Side-chain swaps in a minibinder against a bacterial NADPH-dependent FMN reductase-like domain-containing protein

Target sequence: MERTNNQPVYVVAICGSLRKGSSTHAALQIALAAAKEAGAEVELLELGEYELVFQGSVANESDYPPGVFKLREKVKRAQGILLGSPEYHGSFSGVLKSALDLMGFDEFENKVIGLIGVSGGRMGATNALSMLRTVGTALHAWVVPKDASIPNSSQAFDAEGNLRDPELAARVKAVGKQVTEFAALRNST

Starting binder sequence: SEKNKKLVNEILVMLFIMAFMIKEQLESDEAPPEADLENFKSRYKDLGKDFKKAKPEDEDAAKKMKEIRKLLKEVKKKIAKLEEKLAKS

Modelled complex:
Amino acid sequence: MERTNNQPVYVVAICGSLRKGSSTHAALQIALAAAKEAGAEVELLELGEYELVFQGSVANESDYPPGVFKLREKVKRAQGILLGSPEYHGSFSGVLKSALDLMGFDEFENKVIGLIGVSGGRMGATNALSMLRTVGTALHAWVVPKDASIPNSSQAFDAEGNLRDPELAARVKAVGKQVTEFAALRNST
Amino acid sequence: SEKNKKLVNEILVMLFIMAFMIKEQLESDEAPPEADLENFKSRYKDLGKDFKKAKPEDEDAAKKMKEIRKLLKEVKKKIAKLEEKLAKS
Repeated sequence: MERTNNQPVYVVAICGSLRKGSSTHAALQIALAAAKEAGAEVELLELGEYELVFQGSVANESDYPPGVFKLREKVKRAQGILLGSPEYHGSFSGVLKSALDLMGFDEFENKVIGLIGVSGGRMGATNALSMLRTVGTALHAWVVPKDASIPNSSQAFDAEGNLRDPELAARVKAVGKQVTEFAALRNST
Repeated sequence: SEKNKKLVNEILVMLFIMAFMIKEQLESDEAPPEADLENFKSRYKDLGKDFKKAKPEDEDAAKKMKEIRKLLKEVKKKIAKLEEKLAKS
């Protein structure tokens, strides 16, 4: 199936960590670089740059801060979405879930999602990835089969933000590439 | 009609995506997530219902509808194989 327009797919990454210099941010940059190499227009969305509030915290939909609508607009425009999170308490981060709660089918239905998790522990972020996959399918998105779990995150990256393990780096890149490739199938309509 | 053209195109693209995703999971050494299987089964059912609304209004639509029928059969077999793989894991 060939793409029928010349516009690159737009792939956004949502970083589920507010911490400056986070391993989540570094991992998402690697996946986005691979998405860009595969032909995507890419953008990393830093949740701390949006004035977000909890879903249901306002009396009227129009009362949400402008950042909520800006986030929704970016995600709605995307064909591919990378969700990156640390594993906190056996799950993905509350900040990521809070952002996802503000969005719905308008932003996610039939979008292509890729998942990246980081963990300080040896076992990685497999539980966070499993729970994010459930969220993605509940939003009627297509979650790509490959995901990436980065264990020992405090030691996983070099000073330049690259993954030290080349096989793990290849897996993270494969997530970005796979998201772009599946998202491009939608553009062939 | 433009509504029919959009419907036919969307069904075709969604089935194509589903077929490729299931193929990737069948080829993986990893057990398929149960959530993915349930999602594929649900989405397959919905696409089948949408296909019943589609009409072969012109040659392009008729050609795409023949391809959709082929893909529906193919995806059904792939879902069954994925279900077997999950049961063994």

Every structure and every effect on binding described here comes from computation rather than experiment.

(1) The first design applies I17N/M18G/E30L to the starting binder. In its first helix, I17 touches target W142, L185 and R186, and M18 touches W142; its loop residue E30 forms a salt bridge with target R171. The predicted effect is strongly negative, and the start remains the incumbent. No reliable pose emerges. Lost hydrophobic cover for W142 and a helix-weakening glycine are plausible causes, although the swaps cannot be separated.

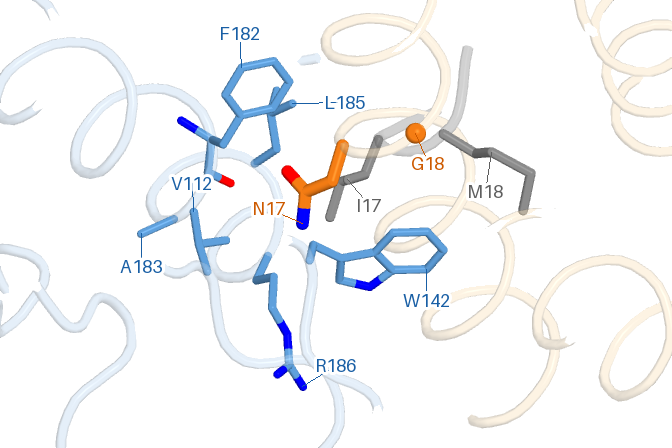
I17N/M18G laid onto the earlier pose, with old side chains gray, new ones orange, and target residues, including W142, L185 and R186, blue. The close-ups each come from a single predicted structure, whose polar contacts are dashed; the discussion ignores those that don't recur across predictions.

(2) M21I alters a first-helix methionine that lies against target W142, V143, V144, P145 and F182. The design is predicted to bind more weakly and is set aside. I21 no longer reaches V143 or V144, and binder E30 loses its salt bridge to target R171. The shorter, β-branched side chain probably cannot follow the target loop as methionine does.

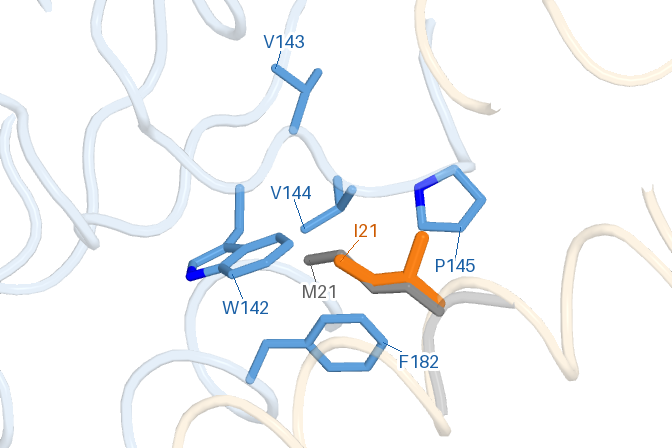
M21I beside target W142, V143, V144, P145 and F182.

(3) A35V/N39Y/F40Y changes the binder's second helix, where A35 has no steady partner, N39 touches target T137 and F40 touches target W142. This design comes out far ahead in the prediction and becomes the incumbent. V35 reaches target R133, while Y40 stays against W142. Y39 spreads over target T137, H140, A141 and W142, hydrogen bonding to the backbone of H140 and A141. Broader coverage may explain the gain, but no single swap can be credited.

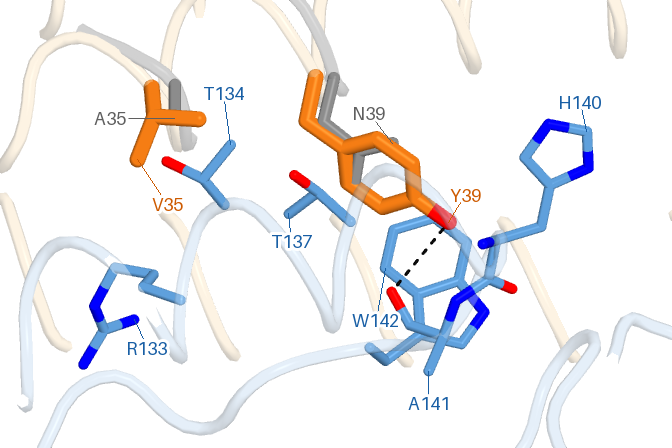
N39Y and A35V with target R133, T137, H140, A141 and W142.

(4) In V13A/M18F/R43K, the outgoing V13 contacts target R186 and T189, M18 and R43 contact target W142, and R43 also hydrogen bonds to target N110. The result is a poorer predicted binder than the incumbent. Each new residue keeps the same partners, so these contacts do not explain the decline. Elsewhere, binder E10 gains a salt bridge to R186, while binder E24 and E30 lose theirs to target K146 and R171, perhaps reflecting a small shift in seating.

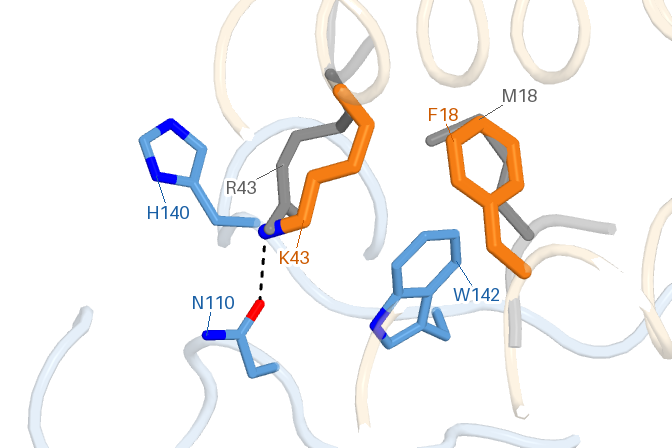
R43K and M18F near target N110, H140 and W142.

(5) Y39S removes the ring that covers target T137, H140, A141 and W142, where the tyrosine also hydrogen bonds to the backbone. Predicted binding is essentially unchanged, and the incumbent keeps Y39. S39 touches only T137, which binder V35 now reaches too. The tyrosine's extensive contacts thus appear dispensable, suggesting that V35, Y40 or simply the loss of asparagine contributes to the gain in design 3.

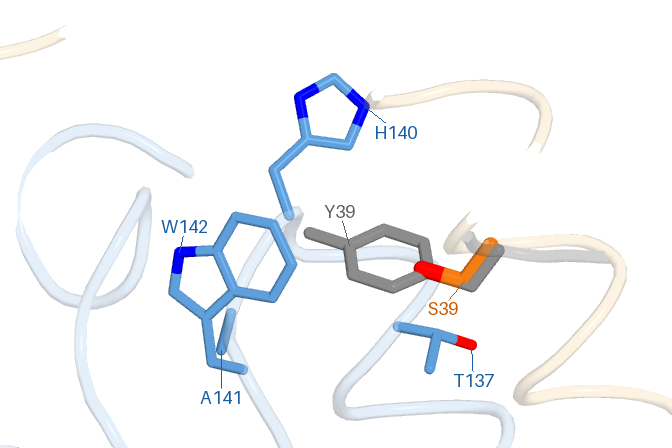
Y39S facing target T137, H140, A141 and W142.

(6) I17Y/M18I/Y40M replaces binder residues that all rest against target W142, with I17 also meeting target L185. The design falls far behind in the prediction. It cannot be placed on the target with confidence, so its contacts are unknown. Reshaping so much of the tryptophan's surroundings at once may spoil the fit, even with largely hydrophobic replacements.

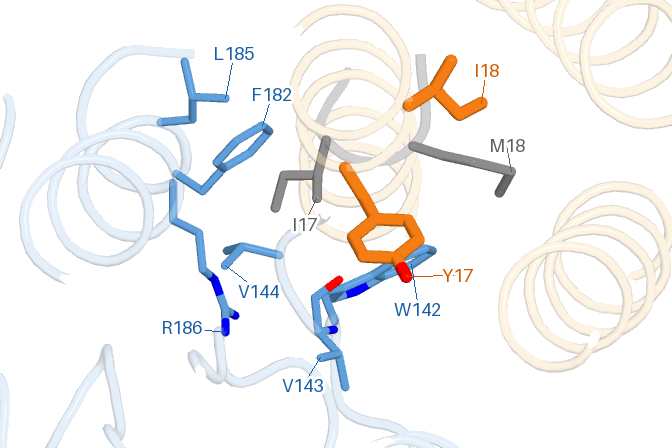
I17Y/M18I laid onto the earlier pose, near target W142, F182, L185 and R186.

(7) E24F puts an aromatic ring in place of a first-helix glutamate that touches target P145 and pairs with target K146. Binding is predicted to be much weaker, and no dependable complex is obtained. Phenylalanine cannot form the salt bridge and adds bulk, so this site probably prefers an acidic or at least polar side chain.

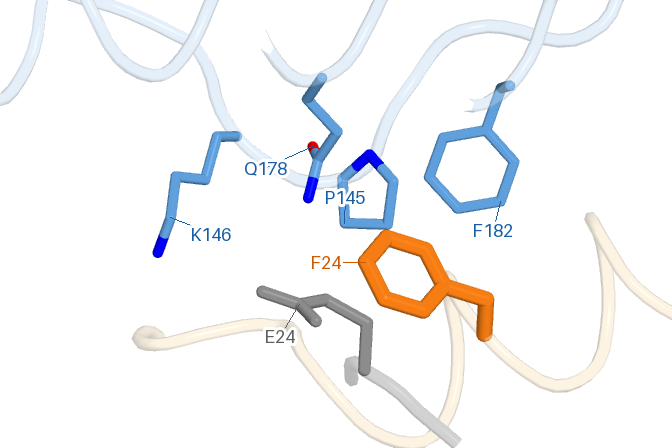
E24F laid onto the earlier pose, beside target P145, K146, Q178 and F182.

(8) The next design is F16Q/I17L/V35D. In the incumbent, F16 meets target T189, I17 meets target W142 and L185, and V35 meets target R133. The predicted effect is large and negative, with the binder's placement left uncertain. Aspartate might be expected to suit R133, but any such benefit seems outweighed by lost nonpolar surface or the altered shape at position 17.

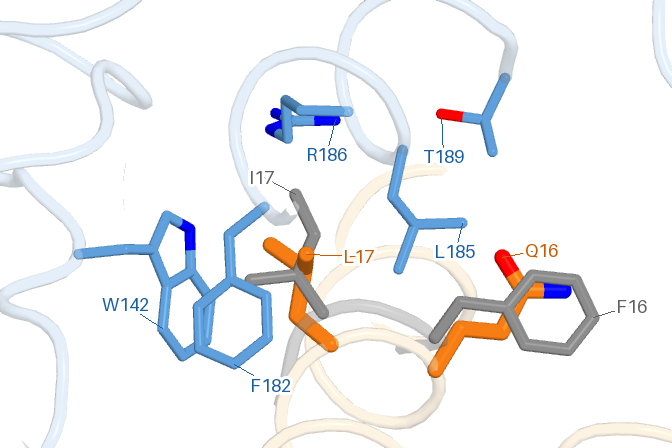
I17L and F16Q with target W142, F182, L185, R186 and T189.

(9) M21T exchanges the methionine spanning target W142 through P145 and F182 for a small hydroxyl-bearing residue. This is a far poorer predicted binder, and no trustworthy pose is found. Threonine is β-branched like isoleucine but smaller and more polar, which supports the inference that the position needs nonpolar reach.

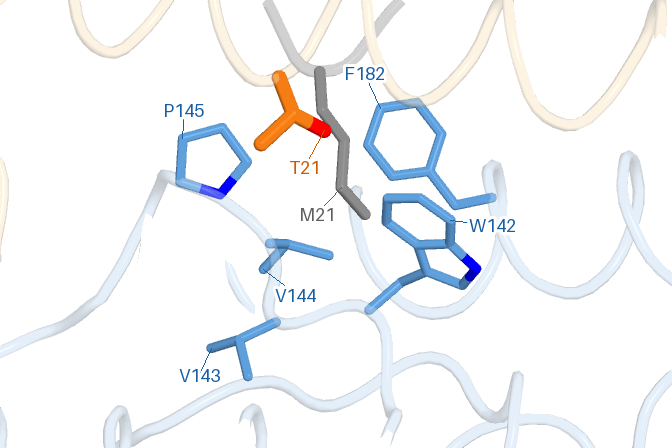
M21T with target W142 through P145 and F182.

(10) F20N/E30G/R43K affects the contacts of F20 with target F182 and L185, of E30 with target R171, and of R43 with target N110 and W142. The design comes out about level in the prediction and is not carried forward. N20 retains F182, G30 has no steady partner, and K43 preserves the arginine's contacts. Binder F16 and I17 pick up target L185 and R186, respectively, which may compensate. The R171 salt bridge appears inessential, and R43K becomes a less likely cause of the decline in design 4.

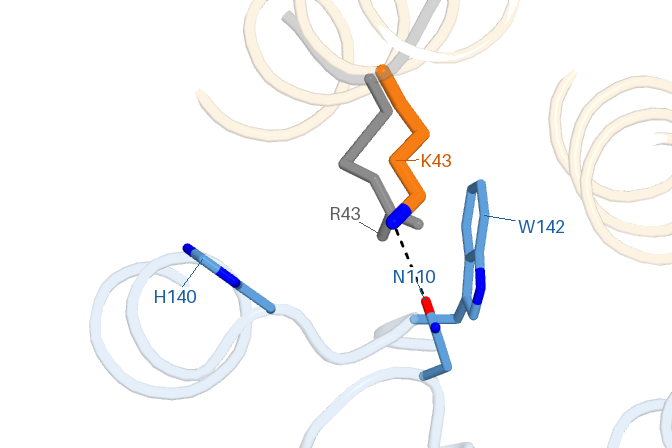
R43K next to target N110, H140 and W142.

(11) Y39M substitutes a flexible thioether for the tyrosine lying along target T137, H140, A141 and W142. The design is predicted to bind more weakly. M39 touches T137 and W142 without hydrogen bonding, while binder M21 loses target V143 and binder Y40 loses W142. Since serine gives up the same hydrogen bonds without evident cost, disturbed neighboring contacts are the likelier explanation.

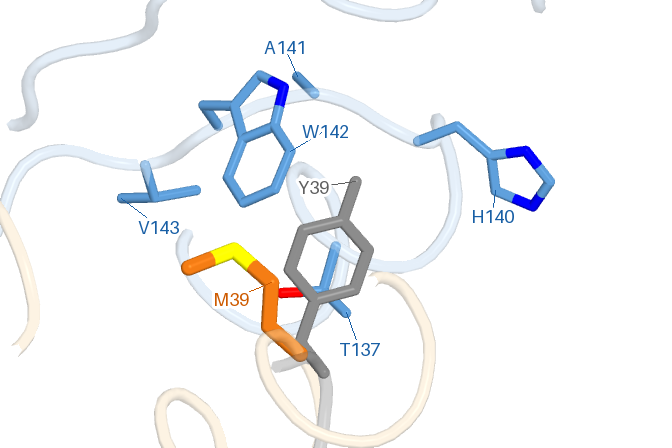
Y39M among target T137, H140, A141, W142 and V143.

(12) M21L places leucine where methionine contacts target F182 and the loop from W142 to P145. In the prediction it comes out far behind the incumbent. L21 keeps these partners except V143, and binder E24 loses its salt bridge to target K146. Leucine resembles methionine in size and hydrophobicity, so the site seems to select for a flexible, unbranched shape.

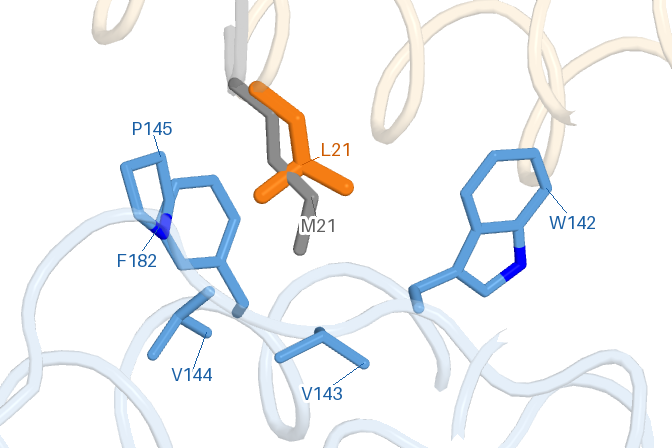
M21L against target W142, V143, V144, P145 and F182.

(13) R43Y replaces the second-helix arginine that hydrogen bonds to target N110 and leans on target W142. The predicted effect is negative. Y43 reproduces both interactions, and binder I17 and V35 gain target R186 and T137, respectively. However, binder M21 loses target V143, and binder Y39 loses its bond to the backbone of target A141. The rigid ring may unsettle the fit along this loop.

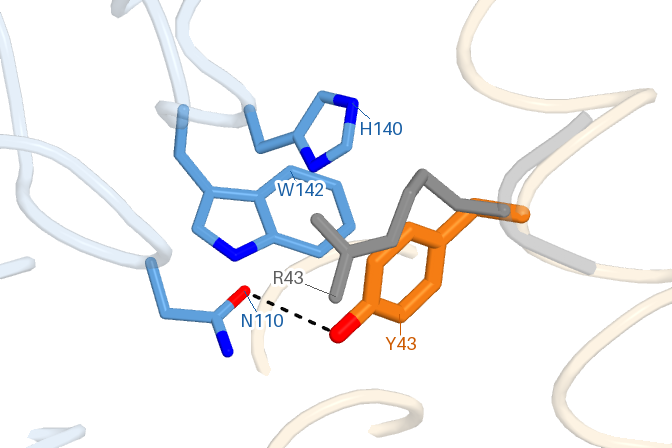
R43Y alongside target N110, H140 and W142.

(14) M14N introduces a short amide where a first-helix methionine touches target N110 and W142. The design is predicted to bind more tightly and becomes the incumbent. N14 still touches W142 and hydrogen bonds to both it and target R186. Binder E10 gains a salt bridge to R186, binder I17 contacts that arginine, and binder R43 bonds to the backbone of target H140. Asparagine probably satisfies polar groups that methionine could only cover.

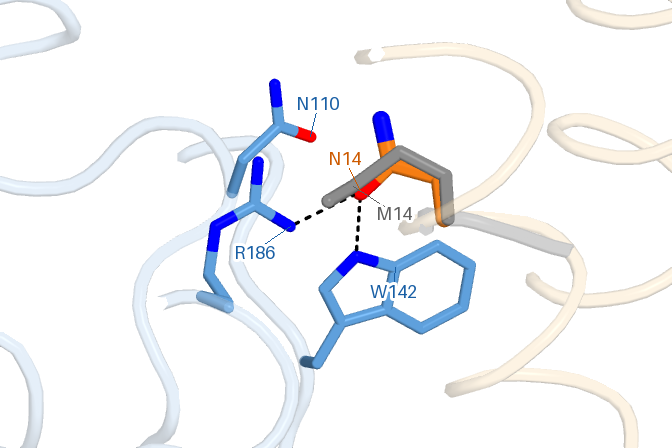
M14N with target N110, W142 and R186.

(15) M21Y/Y40I/R43Y is built on the new incumbent. All the outgoing residues touch target W142; M21 also spans target V143 through P145 and F182, and R43 bonds to target N110 and H140. The result is a much poorer predicted binder. Y21 trades packing against V143 for a bond to its backbone, I40 only grazes W142, and Y43 loses the H140 bond. Binder N14 parts from W142, and binder E24 loses its salt bridge to target K146. A looser enclosure of the tryptophan may outweigh the added hydrogen bond.

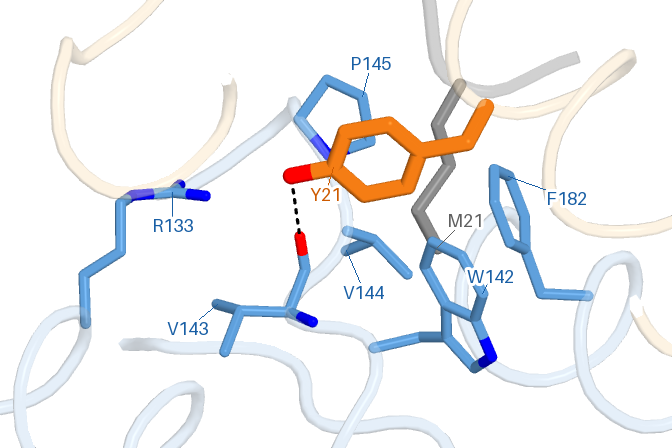
M21Y with target R133, W142 through P145, and F182.

(16) V13E/N14V/I17Y alters the first helix, where V13 touches target R186 and T189, and both N14 and I17 engage target W142 and R186. The design is predicted to bind far more weakly and adopts a different pose. E13 has no steady partner, V14 meets target P145, Q178 and F182, and Y17 touches P145 and hydrogen bonds to target R133. Lost hydrogen bonds at position 14 or bulk at 17 may disfavor the original arrangement.

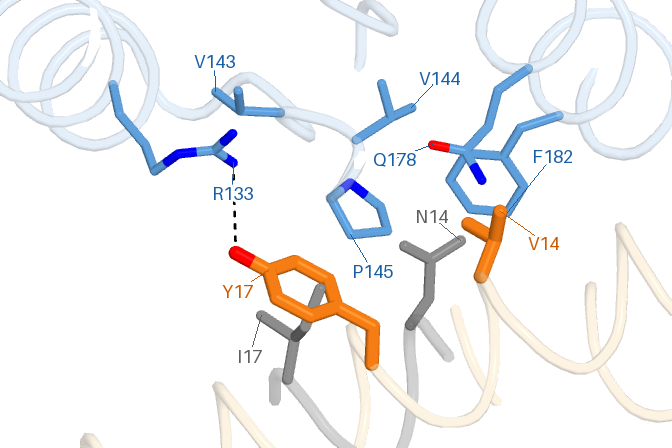
I17Y and N14V, with the old binder laid onto the new pose, near target R133, P145, Q178 and F182.

The best predicted binder is design 14, which carries M14N/A35V/N39Y/F40Y, ranks far above the start and has a confidently modelled interface. Its sequence is: SEKNKKLVNEILVNLFIMAFMIKEQLESDEAPPEVDLEYYKSRYKDLGKDFKKAKPEDEDAAKKMKEIRKLLKEVKKKIAKLEEKLAKS

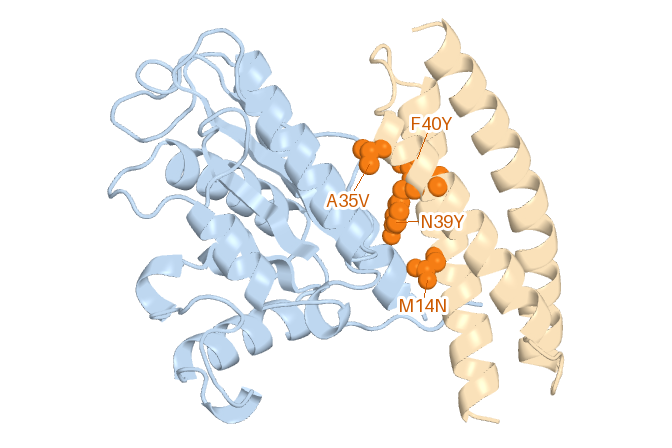
The final complex, with the target pale blue, the binder pale orange and the side chains of M14N/A35V/N39Y/F40Y as orange spheres.

The predictions favor a binder that surrounds target W142 from two helices and follows the adjoining loop to K146. Single swaps give the clearest guidance: flexible, unbranched methionine at binder position 21, glutamate at 24 opposite target K146, asparagine at 14 for hydrogen bonds to target W142 and R186, and arginine over tyrosine at 43. Combined swaps suggest, less directly, keeping hydrophobic I17 and M18 and aromatic Y40 around the tryptophan, with V35 against target R133.

Binder position 39 accepts tyrosine or serine but fares worse with methionine, and F20N/E30G/R43K is tolerated as a group. The changes to avoid are branched side chains at 21, phenylalanine at 24, and simultaneous replacements that strip or crowd the surroundings of W142. Fit along this target loop appears to matter more for predicted binding than the sheer extent of a residue's contacts.